Changes to a Nanobody Against a Rap1a Immunity Protein Domain

The target is a Rap1a immunity protein domain-containing protein from Rhodobacterales.

Target sequence: MRKFTLLAALSLALTAGTADARKTYSGTEAAALRCAAILSVVPTAASKVGLISQKDVSLFHLMSGLILTKYVSGNERQKANAFKTVTQRYSSQEHVRDFQTKAKTCLRQFPI

Starting nanobody, numbered sequentially along the chain: QVQLQESGGGLVQPGGSLRLSCAASGRIPSNNDMSWFRQAPGKEREFVAVATWGGDSTFYADSVQGRFTVSRDDAKNTVYLQMNSLKPEDTAVYYCAIWVRSGGFAEPKYWGQGTQVTVSA

The predicted pose of the binder on its target:
Amino acid sequence: MRKFTLLAALSLALTAGTADARKTYSGTEAAALRCAAILSVVPTAASKVGLISQKDVSLFHLMSGLILTKYVSGNERQKANAFKTVTQRYSSQEHVRDFQTKAKTCLRQFPI
Amino acid sequence: QVQLQESGGGLVQPGGSLRLSCAASGRIPSNNDMSWFRQAPGKEREFVAVATWGGDSTFYADSVQGRFTVSRDDAKNTVYLQMNSLKPEDTAVYYCAIWVRSGGFAEPKYWGQGTQVTVSA
């Protein structure tokens, strides 16, 4: 009986947390969210394979965070879920191309 | 759970200097980054500077680059902002913040009460 109660409570918590954490972004906020992902994804991957230092990847994560803080509404969970969704929506090749071609424009459009 | 206390604000003439301090206490997150933000009347709060955990990385807003220096003393859980060549546009309430990391980005989460800096002739 306690095991069934714990499972039910966990299921309700997961459902409630999923619904509470869901937020759809459009317009300027969606563009800012995309820019935060552009600045983070390639440096994160490069750091994992030793192509850039932990110091350098930390700065990219800070820049992404500044964009999310200033230009994207919502709580921590909503932003983290949206960030993950955006990063998973694009291929590795798209991420690399966008980092090379759009990173400077992103920082001009969303100054931090 | 985390308390941040800024100090060192005041009135200063243009071209002058101030040094801000912010001491953190309580349950401070591991590998934290410590930063400064500021808010002028009628404006949005803006980023000023950040010192990463370990003290080896710093990052500055363009408007303060070359004039302000952020540093930290990890033994005291304290971040500093040395502000040189102050201008009237630096007038603001300055806030200290501690960052929390999520996969792929970091955001400021814990905030101090702020300290007033006024640059006026």
């Amino acid at each position: 009986m306690r095991k069934f109660t714990l499972l039910a409570a966990l299921s309700l918590a997961l459902t409630a947390g999923t619904a509470d954490a869901r937020k759809t972004y459009s317009g300027t906020e969606a563009a800012a969210l995309r820019c935060a992902a552009i600045l983070s994804v390639v440096p994160t991957a490069a750091s994992k394979v030793g192509l850039i230092s932990q110091k350098d990847v930390s700065l990219f994560h800070l820049m992404s965070g500044l964009i999310l803080t200033k230009y994207v509404s919502g709580n921590e969970r909503q932003k983290a879920n949206a960030f993950k969704t955006v990063t998973q929506r694009y291929s590795s090749q798209e991420h690399v191309r966008d980092f090379q071609t759009k990173a400077k424009t992103c920082l001009r459009q969303f100054p931090i | 759970q985390v308390q941040l206390q800024e100090s060192g604000g005041g009135l200063v003439q243009p071209g002058g200097s101030l040094r801000l301090s912010c001491a953190a206490s309580g349950r401070i997150p591991s590998n934290n980054d410590m930063s400064w933000f500021r808010q002028a009347p009628g404006k949005e709060r803006e980023f000023v500077a950040v010192a990463t955990w370990g003290g080896d990385s710093t990052f500055y807003a363009d408007s303060v680059q070359g004039r302000f220096t952020v540093s930290r003393d990890d033994a005291k859980n304290t971040v500093y902002l040395q502000m040189n060549s102050l201008k009237p546009e630096d007038t603001a309430v300055y806030y200290c913040a501690i960052w929390v990391r999520s996969g792929g980005f970091a955001e400021p989460k814990y905030w101090g009460q702020g300290t007033q800096v006024t640059v006026s002739a």

All structures and binding outcomes described here are computed predictions, and none comes from an experiment.

Variant 1. Scoring S102R and E107Y together suggests better binding than the starting design offers. Both lie in the nanobody's CDR3 loop. Ser102 has no steady contact, whereas the longer, positive Arg102 forms a salt bridge with target Glu76. Glu107 hydrogen-bonds to target Thr69 and pairs with Lys79; Tyr107 instead rests against Glu76 and Lys79, hydrogen-bonding to the latter. Adding a positive charge and removing a negative one plausibly suits the area around Glu76, although neither change can be credited alone. Both are carried forward in the best design so far.

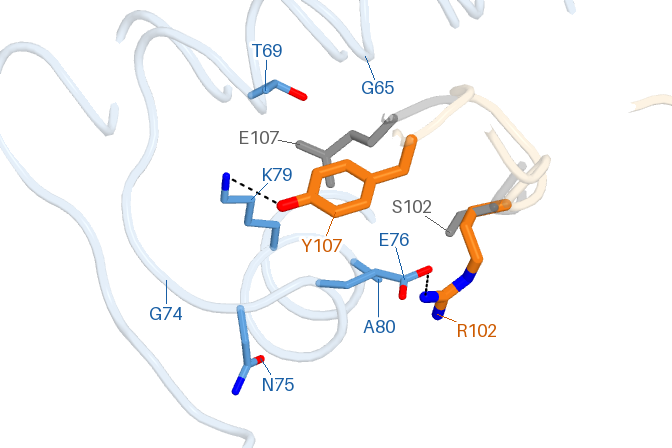
S102R and E107Y near target Thr69, Glu76 and Lys79, with old side chains in gray, new ones in orange and target residues in blue. These views use one predicted model apiece and draw its polar contacts as dashes; only those that persist from model to model count as bonds in the text.

Variant 2. With D33L in CDR1, the complex is predicted to stay about as strong as before. Asp33 only grazes target Leu62, while the hydrophobic Leu33 settles against both Leu62 and Ser58. Elsewhere, nanobody Trp99 loses contact with target Gly65, and nanobody Arg101 loses its hydrogen bond to the Ser58 backbone. Gains and losses may cancel, and the change is not kept.

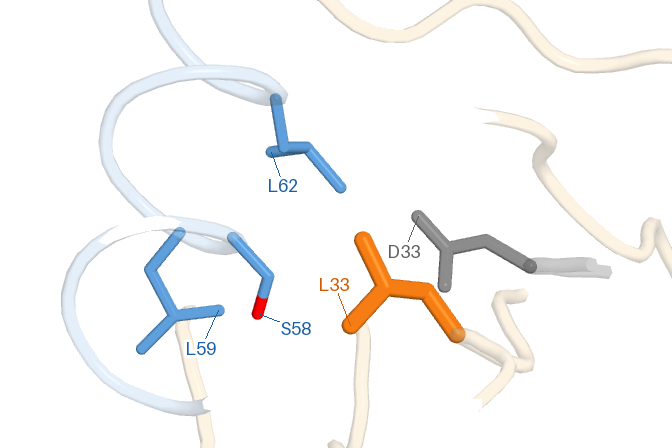
D33L beside target Ser58, Leu59 and Leu62.

Variant 3. As far as predicted binding goes, V50D is severely detrimental. Val50, in CDR2, lies against Leu62 on a target helix. With aspartate there, no reliable bound arrangement emerges, so the new contacts cannot be described. A likely explanation is that a carboxylate is costly to shield from water beside a leucine, which offers it no polar partner. Val50 stays.

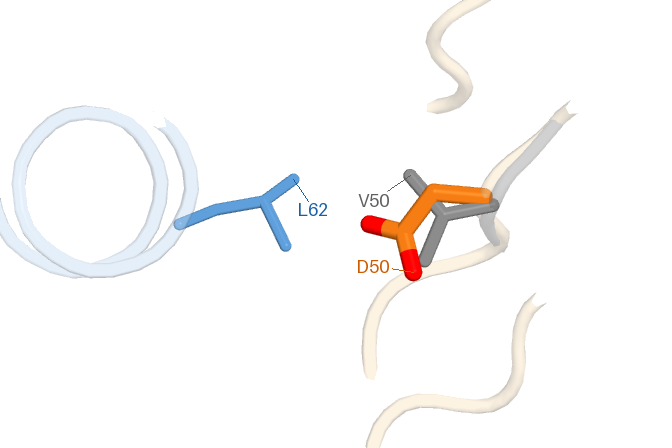
V50D beside target Leu62, with the variant laid onto the earlier design's pose.

Variant 4. Versus the best design so far, the CDR3 pair V100P and R102V is expected to bind far worse. Val100 just brushes target Glu76, and Pro100 makes no lasting contact. Val102, short and uncharged, loses both the packing and the salt bridge that arginine makes with Glu76. Proline also restricts the backbone and may distort the loop, so either change could be responsible. Neither is kept.

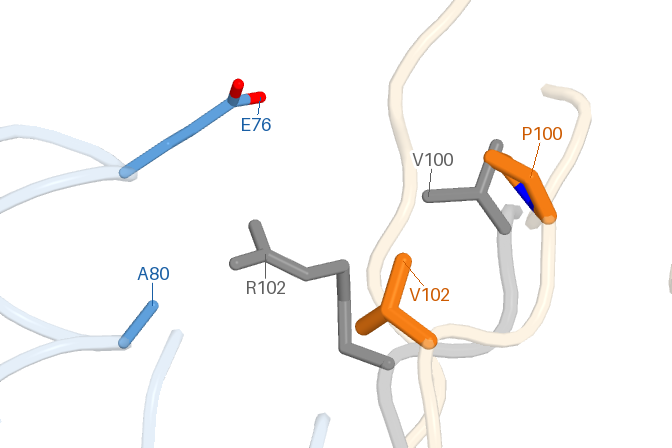
V100P and R102V near target Glu76 and Ala80.

Variant 5. Scoring V100T suggests essentially unchanged binding. Threonine resembles valine in shape but carries a hydroxyl, and it gives up the slight contact with target Glu76. Nanobody Arg101 moves its hydrogen bond from target Ser58 to His61, and Arg102 loses its salt bridge. That bridge therefore seems dispensable when other contacts adjust, and its loss may not be the whole explanation for variant 4. Val100 is retained.

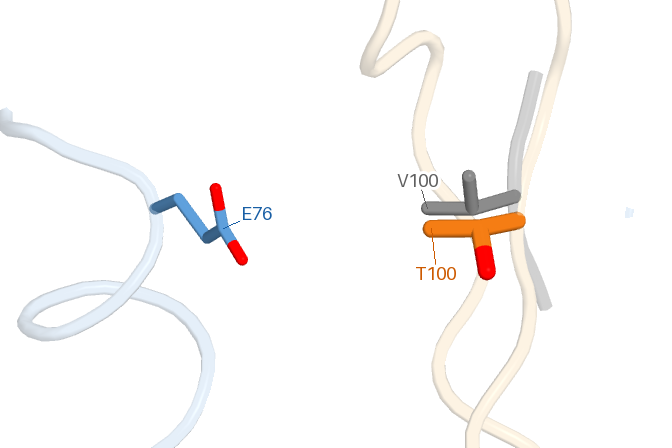
V100T near target Glu76.

Variant 6. With G104S and P108H in CDR3, the modelled complex holds about as well as before. Ser104 preserves glycine's backbone hydrogen bond to target Ser40 and adds side-chain packing with Ser40, Val41, Thr44 and Phe83. His108, like the proline, makes only glancing contact with target Thr69. The nanobody shifts, and its Trp99 loses contact with target Leu66, which may help offset the added packing. The pair is not adopted.

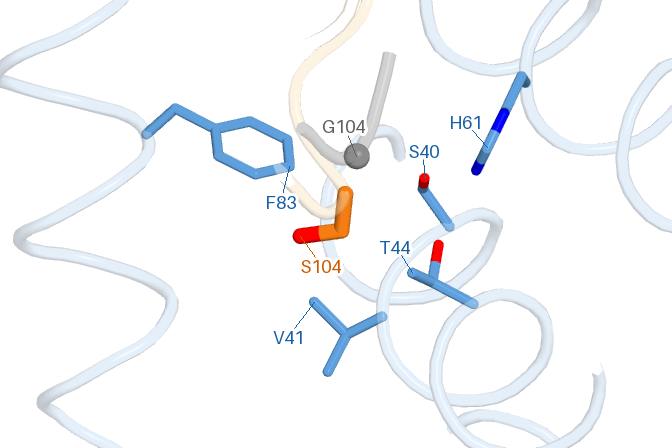
G104S among target Ser40, Val41, Thr44, His61 and Phe83.

Variant 7. As far as binding goes, G104N is predicted to be neutral. Asn104 keeps the backbone hydrogen bond to target Ser40, adds a hydrogen bond to Thr44, and lies against Thr44 and Phe83. There appears to be room for a side chain here, but filling it brings no clear reward, perhaps because a new hydrogen bond merely replaces one with water. Gly104 stays.

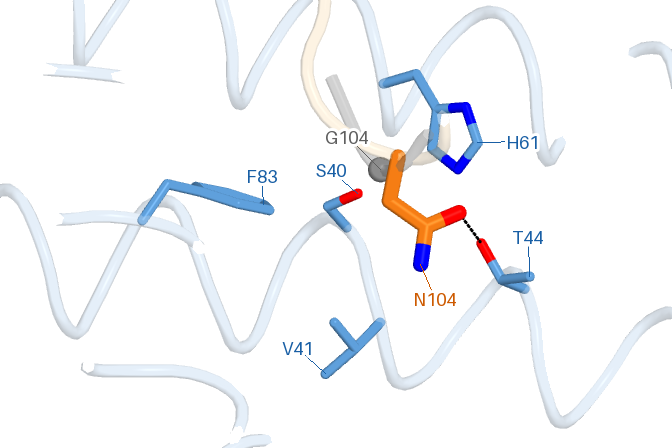
G104N among target Ser40, Val41, Thr44, His61 and Phe83.

Variant 8. Versus the best design so far, D33Q in CDR1 with S57T in CDR2 binds far worse in the prediction. Gln33 skims target Leu62, just as aspartate does. Ser57 lightly touches target Lys55 and Leu59, and Thr57 only Lys55. Some neighboring contacts disappear, including that of nanobody Asp56 with Lys55, but these small differences do not explain so large a drop. Both changes are discarded.

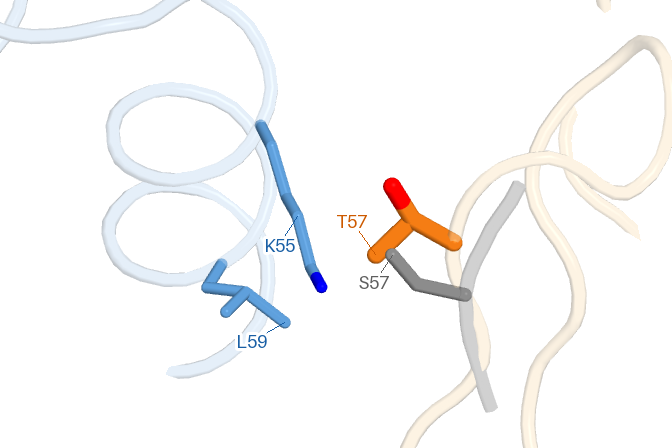
S57T near target Lys55 and Leu59.

Variant 9. Scoring P108K suggests much poorer binding, and the variant finds no dependable position on the target. Pro108 has only marginal contact with target Thr69, so lost packing is an unlikely cause. Nor does proline's rigidity seem essential, since histidine is tolerated here in variant 6. Lysine's long, positively charged side chain may itself be unsuitable at this point in CDR3. Pro108 remains.

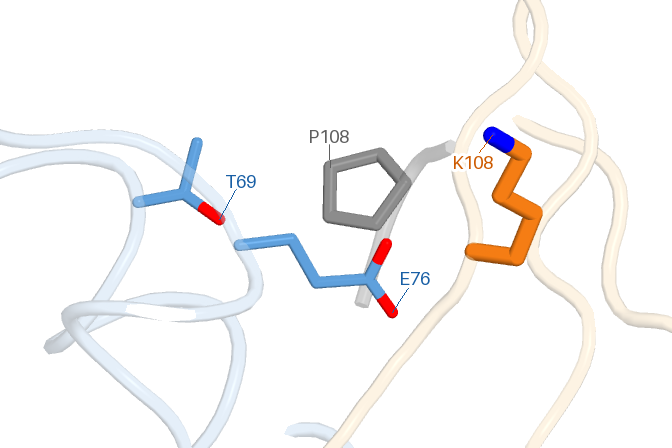
P108K near target Thr69 and Glu76, with the variant laid onto the earlier design's pose.

Variant 10. Owing to A106P and Y107L, the predicted complex weakens greatly. The backbone of Ala106 hydrogen-bonds to that of target His61. Proline, which has no amide hydrogen to donate, loses this bond and sits against target Ser64, Gly65, Leu68 and Phe83. Leu107 touches target Gly65 and Leu68 but gives up tyrosine's contacts with Glu76 and Lys79, and the nanobody shifts. The new packing apparently cannot replace the two hydrogen bonds, though the changes cannot be judged separately. Neither is kept.

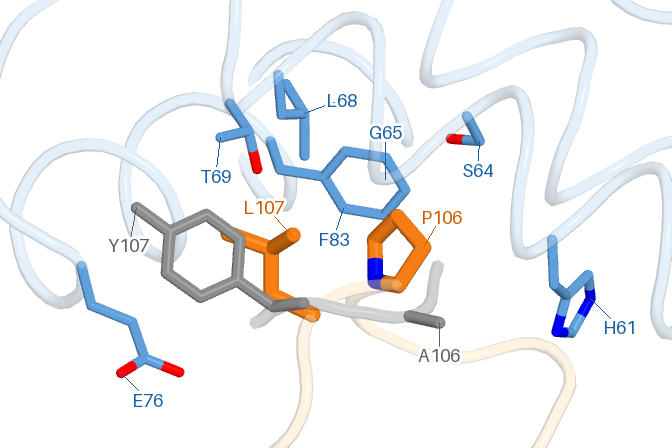
A106P and Y107L near target His61, Ser64, Gly65, Leu68, Glu76 and Phe83.

Variant 11. As far as computed binding goes, combining G104H with Y107D is highly detrimental. His104 retains the backbone hydrogen bond to target Ser40 and adds contacts with Val41, Thr44 and Phe83, much like the tolerated serine. Asp107 loses tyrosine's packing and its hydrogen bond to target Lys79, and places a negative charge near Glu76. Repulsion makes Y107D the likelier cause, although it is not tested alone. The pair is dropped.

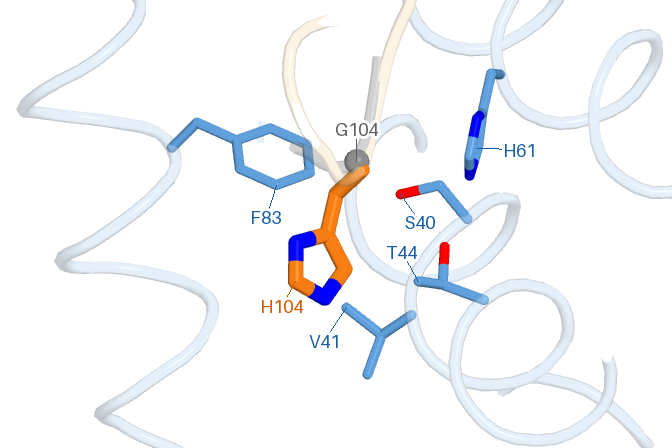
G104H among target Ser40, Val41, Thr44, His61 and Phe83.

Variant 12. Versus the best design so far, R102Y with Y107K is predicted to bind much more weakly. Tyr102 still lies against target Glu76, but a hydrogen bond replaces the salt bridge. Lys107 also touches Glu76, yet it brings a positive charge close to target Lys79, where tyrosine makes a hydrogen bond. With opposite target charges flanking position 107, a side chain of either sign risks repulsion, which may be why neutral tyrosine suits it. Arg102 and Tyr107 stay.

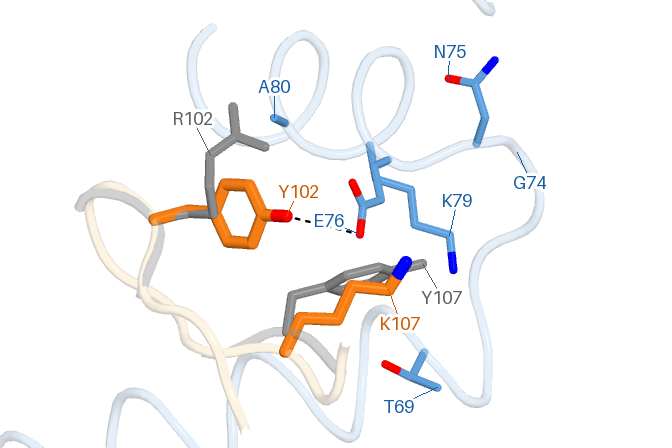
R102Y and Y107K near target Thr69, Glu76 and Lys79.

Variant 13. Scoring G103D suggests better binding. Like the glycine it replaces in CDR3, Asp103 scarcely touches target Phe83, so direct contacts do not explain the gain. The nanobody shifts, however: its framework Phe37 moves from target Thr69 to Leu66, and its Phe47 and Phe59 both gain contact with target Leu62. Aspartate is less flexible than glycine and may favor a loop shape that seats these rings on the leucines. G103D is carried forward, and this variant becomes the best design so far.

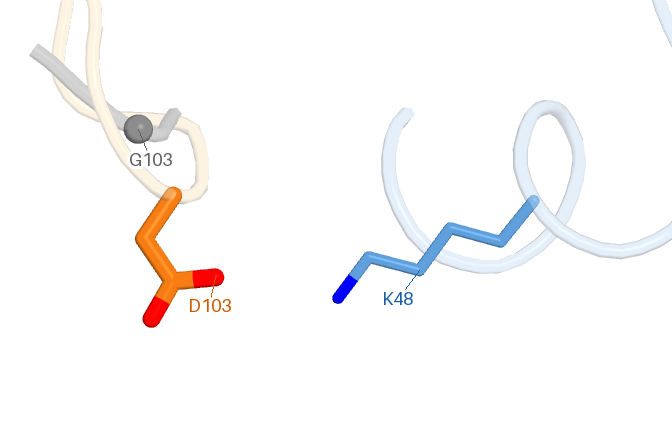
G103D shown with target Lys48.

Variant 14. With F105P, the complex is expected to remain about as stable. Phe105, in CDR3, spreads across target Leu68, Glu76, Lys79, Ala80 and Phe83. The smaller Pro105 keeps Leu68 and Phe83 and picks up Ser40 and Ser64, while the nanobody shifts and its Gly104 loses the hydrogen bond to Ser40. Nonpolar contact with Leu68 and Phe83 may matter more than an aromatic ring as such. With no clear gain, Phe105 is retained.

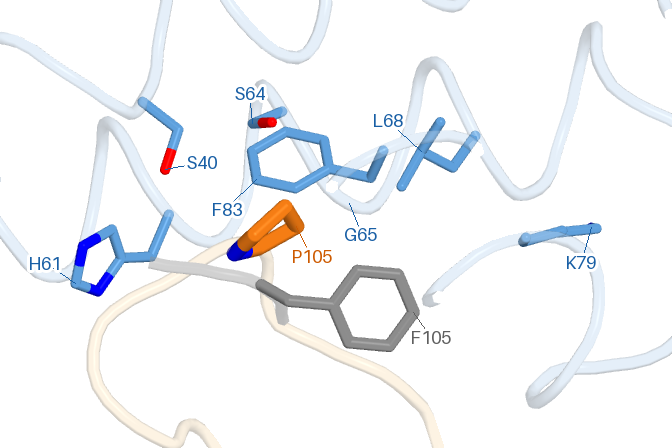
F105P among target Ser40, Ser64, Leu68, Lys79 and Phe83.

Variant 15. As far as predicted binding goes, A106T is detrimental. Alanine and threonine both rest against target His61, so the larger, branched side chain finds no new partner. The nanobody moves, and its Phe37 and Phe47 lose their contacts with target Leu66 and Leu62, respectively. The extra bulk may nudge the loop away from its preferred seat. Ala106 stays.

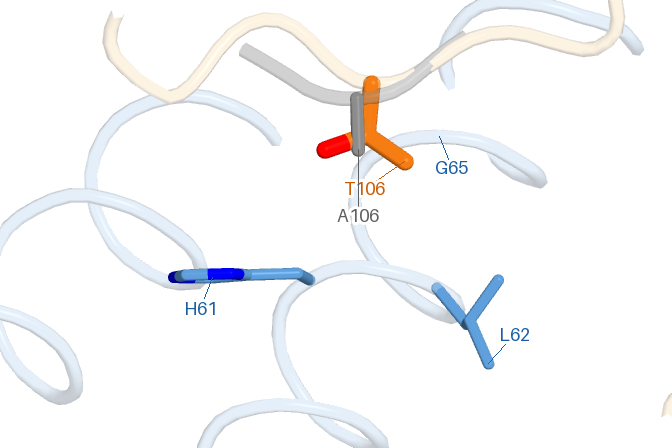
A106T beside target His61, Leu62 and Gly65.

Variant 16. Versus the best design so far, F105R with A106R is computed to bind far worse. Arg105 keeps contact with target Leu68, Ala80 and Phe83, but brings a charge to this nonpolar patch and no longer reaches Glu76 or Lys79. Arg106 still touches target His61 and adds a hydrogen bond to Ser58, while nanobody Tyr107 loses contact with target Leu68 and Thr69. A poorly accommodated charge, crowding at position 106, or both could account for the decline. Neither change is kept.

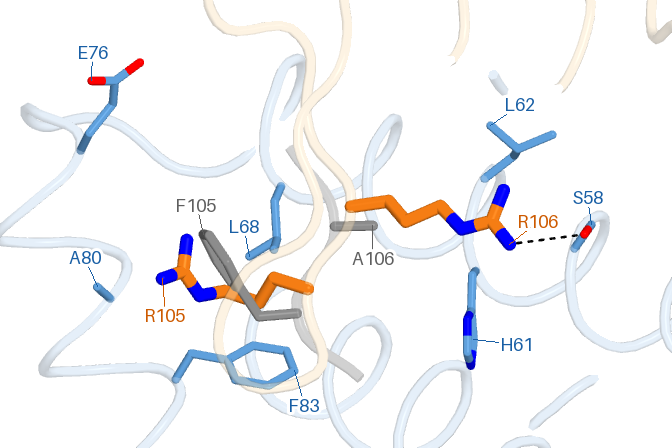
F105R and A106R near target Ser58, His61, Leu68, Ala80 and Phe83.

Variant 17. Scoring S57E and G104Y suggests little difference in binding. Ser57 only brushes target Lys55, and Glu57 lies against target Leu59 without forming a salt bridge to that lysine. Tyr104 maintains the backbone hydrogen bond to target Ser40 and covers Val41, Thr44 and Phe83. The nanobody shifts, and its Phe37 and Phe47 again lose contacts with the target's leucines, possibly cancelling the added packing. The pair is not adopted.

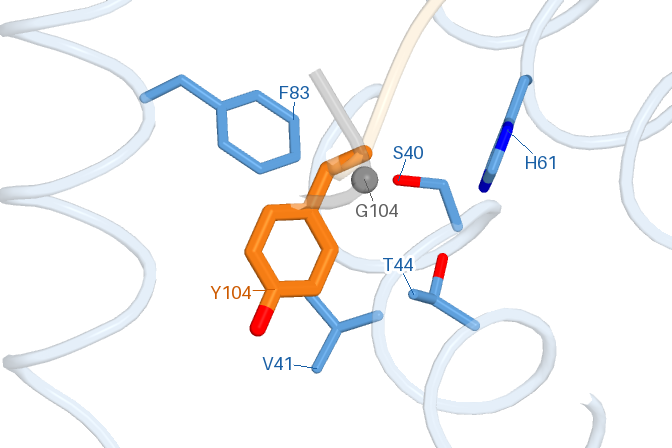
G104Y among target Ser40, Val41, Thr44, His61 and Phe83.

Variant 18. Owing to F59W and R101Y, the modelled complex weakens sharply. Phe59, in CDR2, covers target Leu59 and Leu62, whereas the bulkier Trp59 contacts Met63 and Ile112 instead. In CDR3, Tyr101 rests on target His61 and lacks arginine's hydrogen bond to Ser58. Nanobody Phe47 also loses contact with Leu62. Uncovering that leucine is a plausible cost, but the two changes are not separated. Both are discarded.

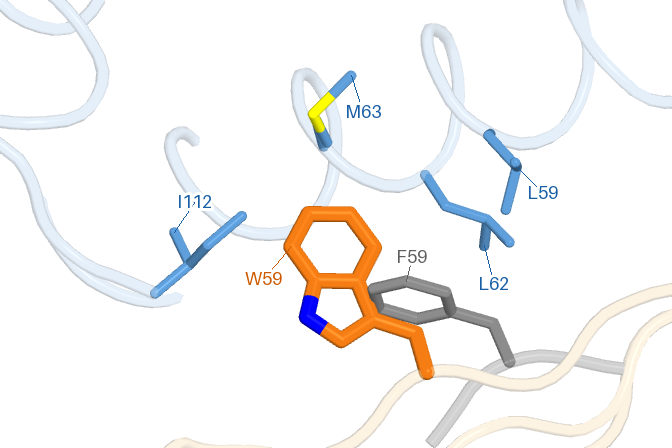
F59W near target Leu59, Leu62, Met63 and Ile112.

The best design overall is variant 13, which carries S102R, G103D and E107Y. It is predicted to bind far better than the starting nanobody, and its interface is modelled with confidence.

Final sequence: QVQLQESGGGLVQPGGSLRLSCAASGRIPSNNDMSWFRQAPGKEREFVAVATWGGDSTFYADSVQGRFTVSRDDAKNTVYLQMNSLKPEDTAVYYCAIWVRRDGFAYPKYWGQGTQVTVSA

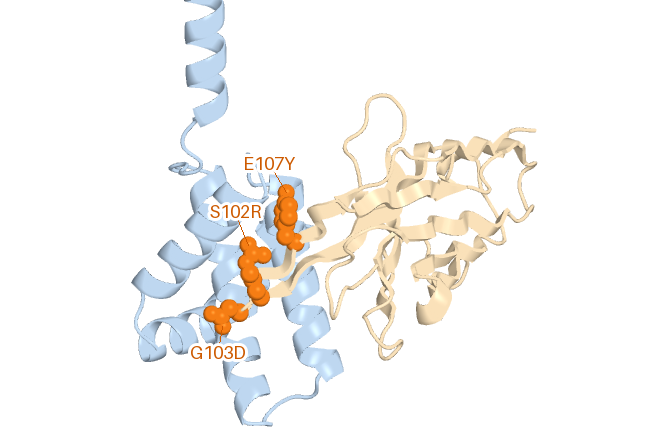
The whole final complex, with the target in pale blue, the nanobody in pale orange and the side chains that differ from the start as orange spheres.

The predictions favor a binder that covers the target's helical Leu59, Leu62 and Leu66 with nonpolar side chains, here Phe37, Phe47, Val50, Phe59 and Trp99. A second nonpolar contact, from binder position 105, lies on target Leu68 and Phe83, and either phenylalanine or proline serves. At the target's Glu76 and Lys79, the favored arrangement is a neutral, hydrogen-bonding Tyr107, with Arg102 and Lys109 supplying salt bridges to Glu76. The binder's Arg101 and the backbone of its Gly104 add hydrogen bonds to target Ser58 and Ser40. Alanine is preferred at binder position 106, against target His61, and aspartate improves on glycine at 103, apparently indirectly.

The predictions argue against aspartate at binder position 50, lysine at 108 and larger residues at 106. Less certainly, because the changes come in pairs, they also disfavor a charge at 105 and replacing Tyr107, whether with leucine or a charged residue. Position 104 accepts several side chains without any predicted gain, so added contacts alone are a poor guide to a better design.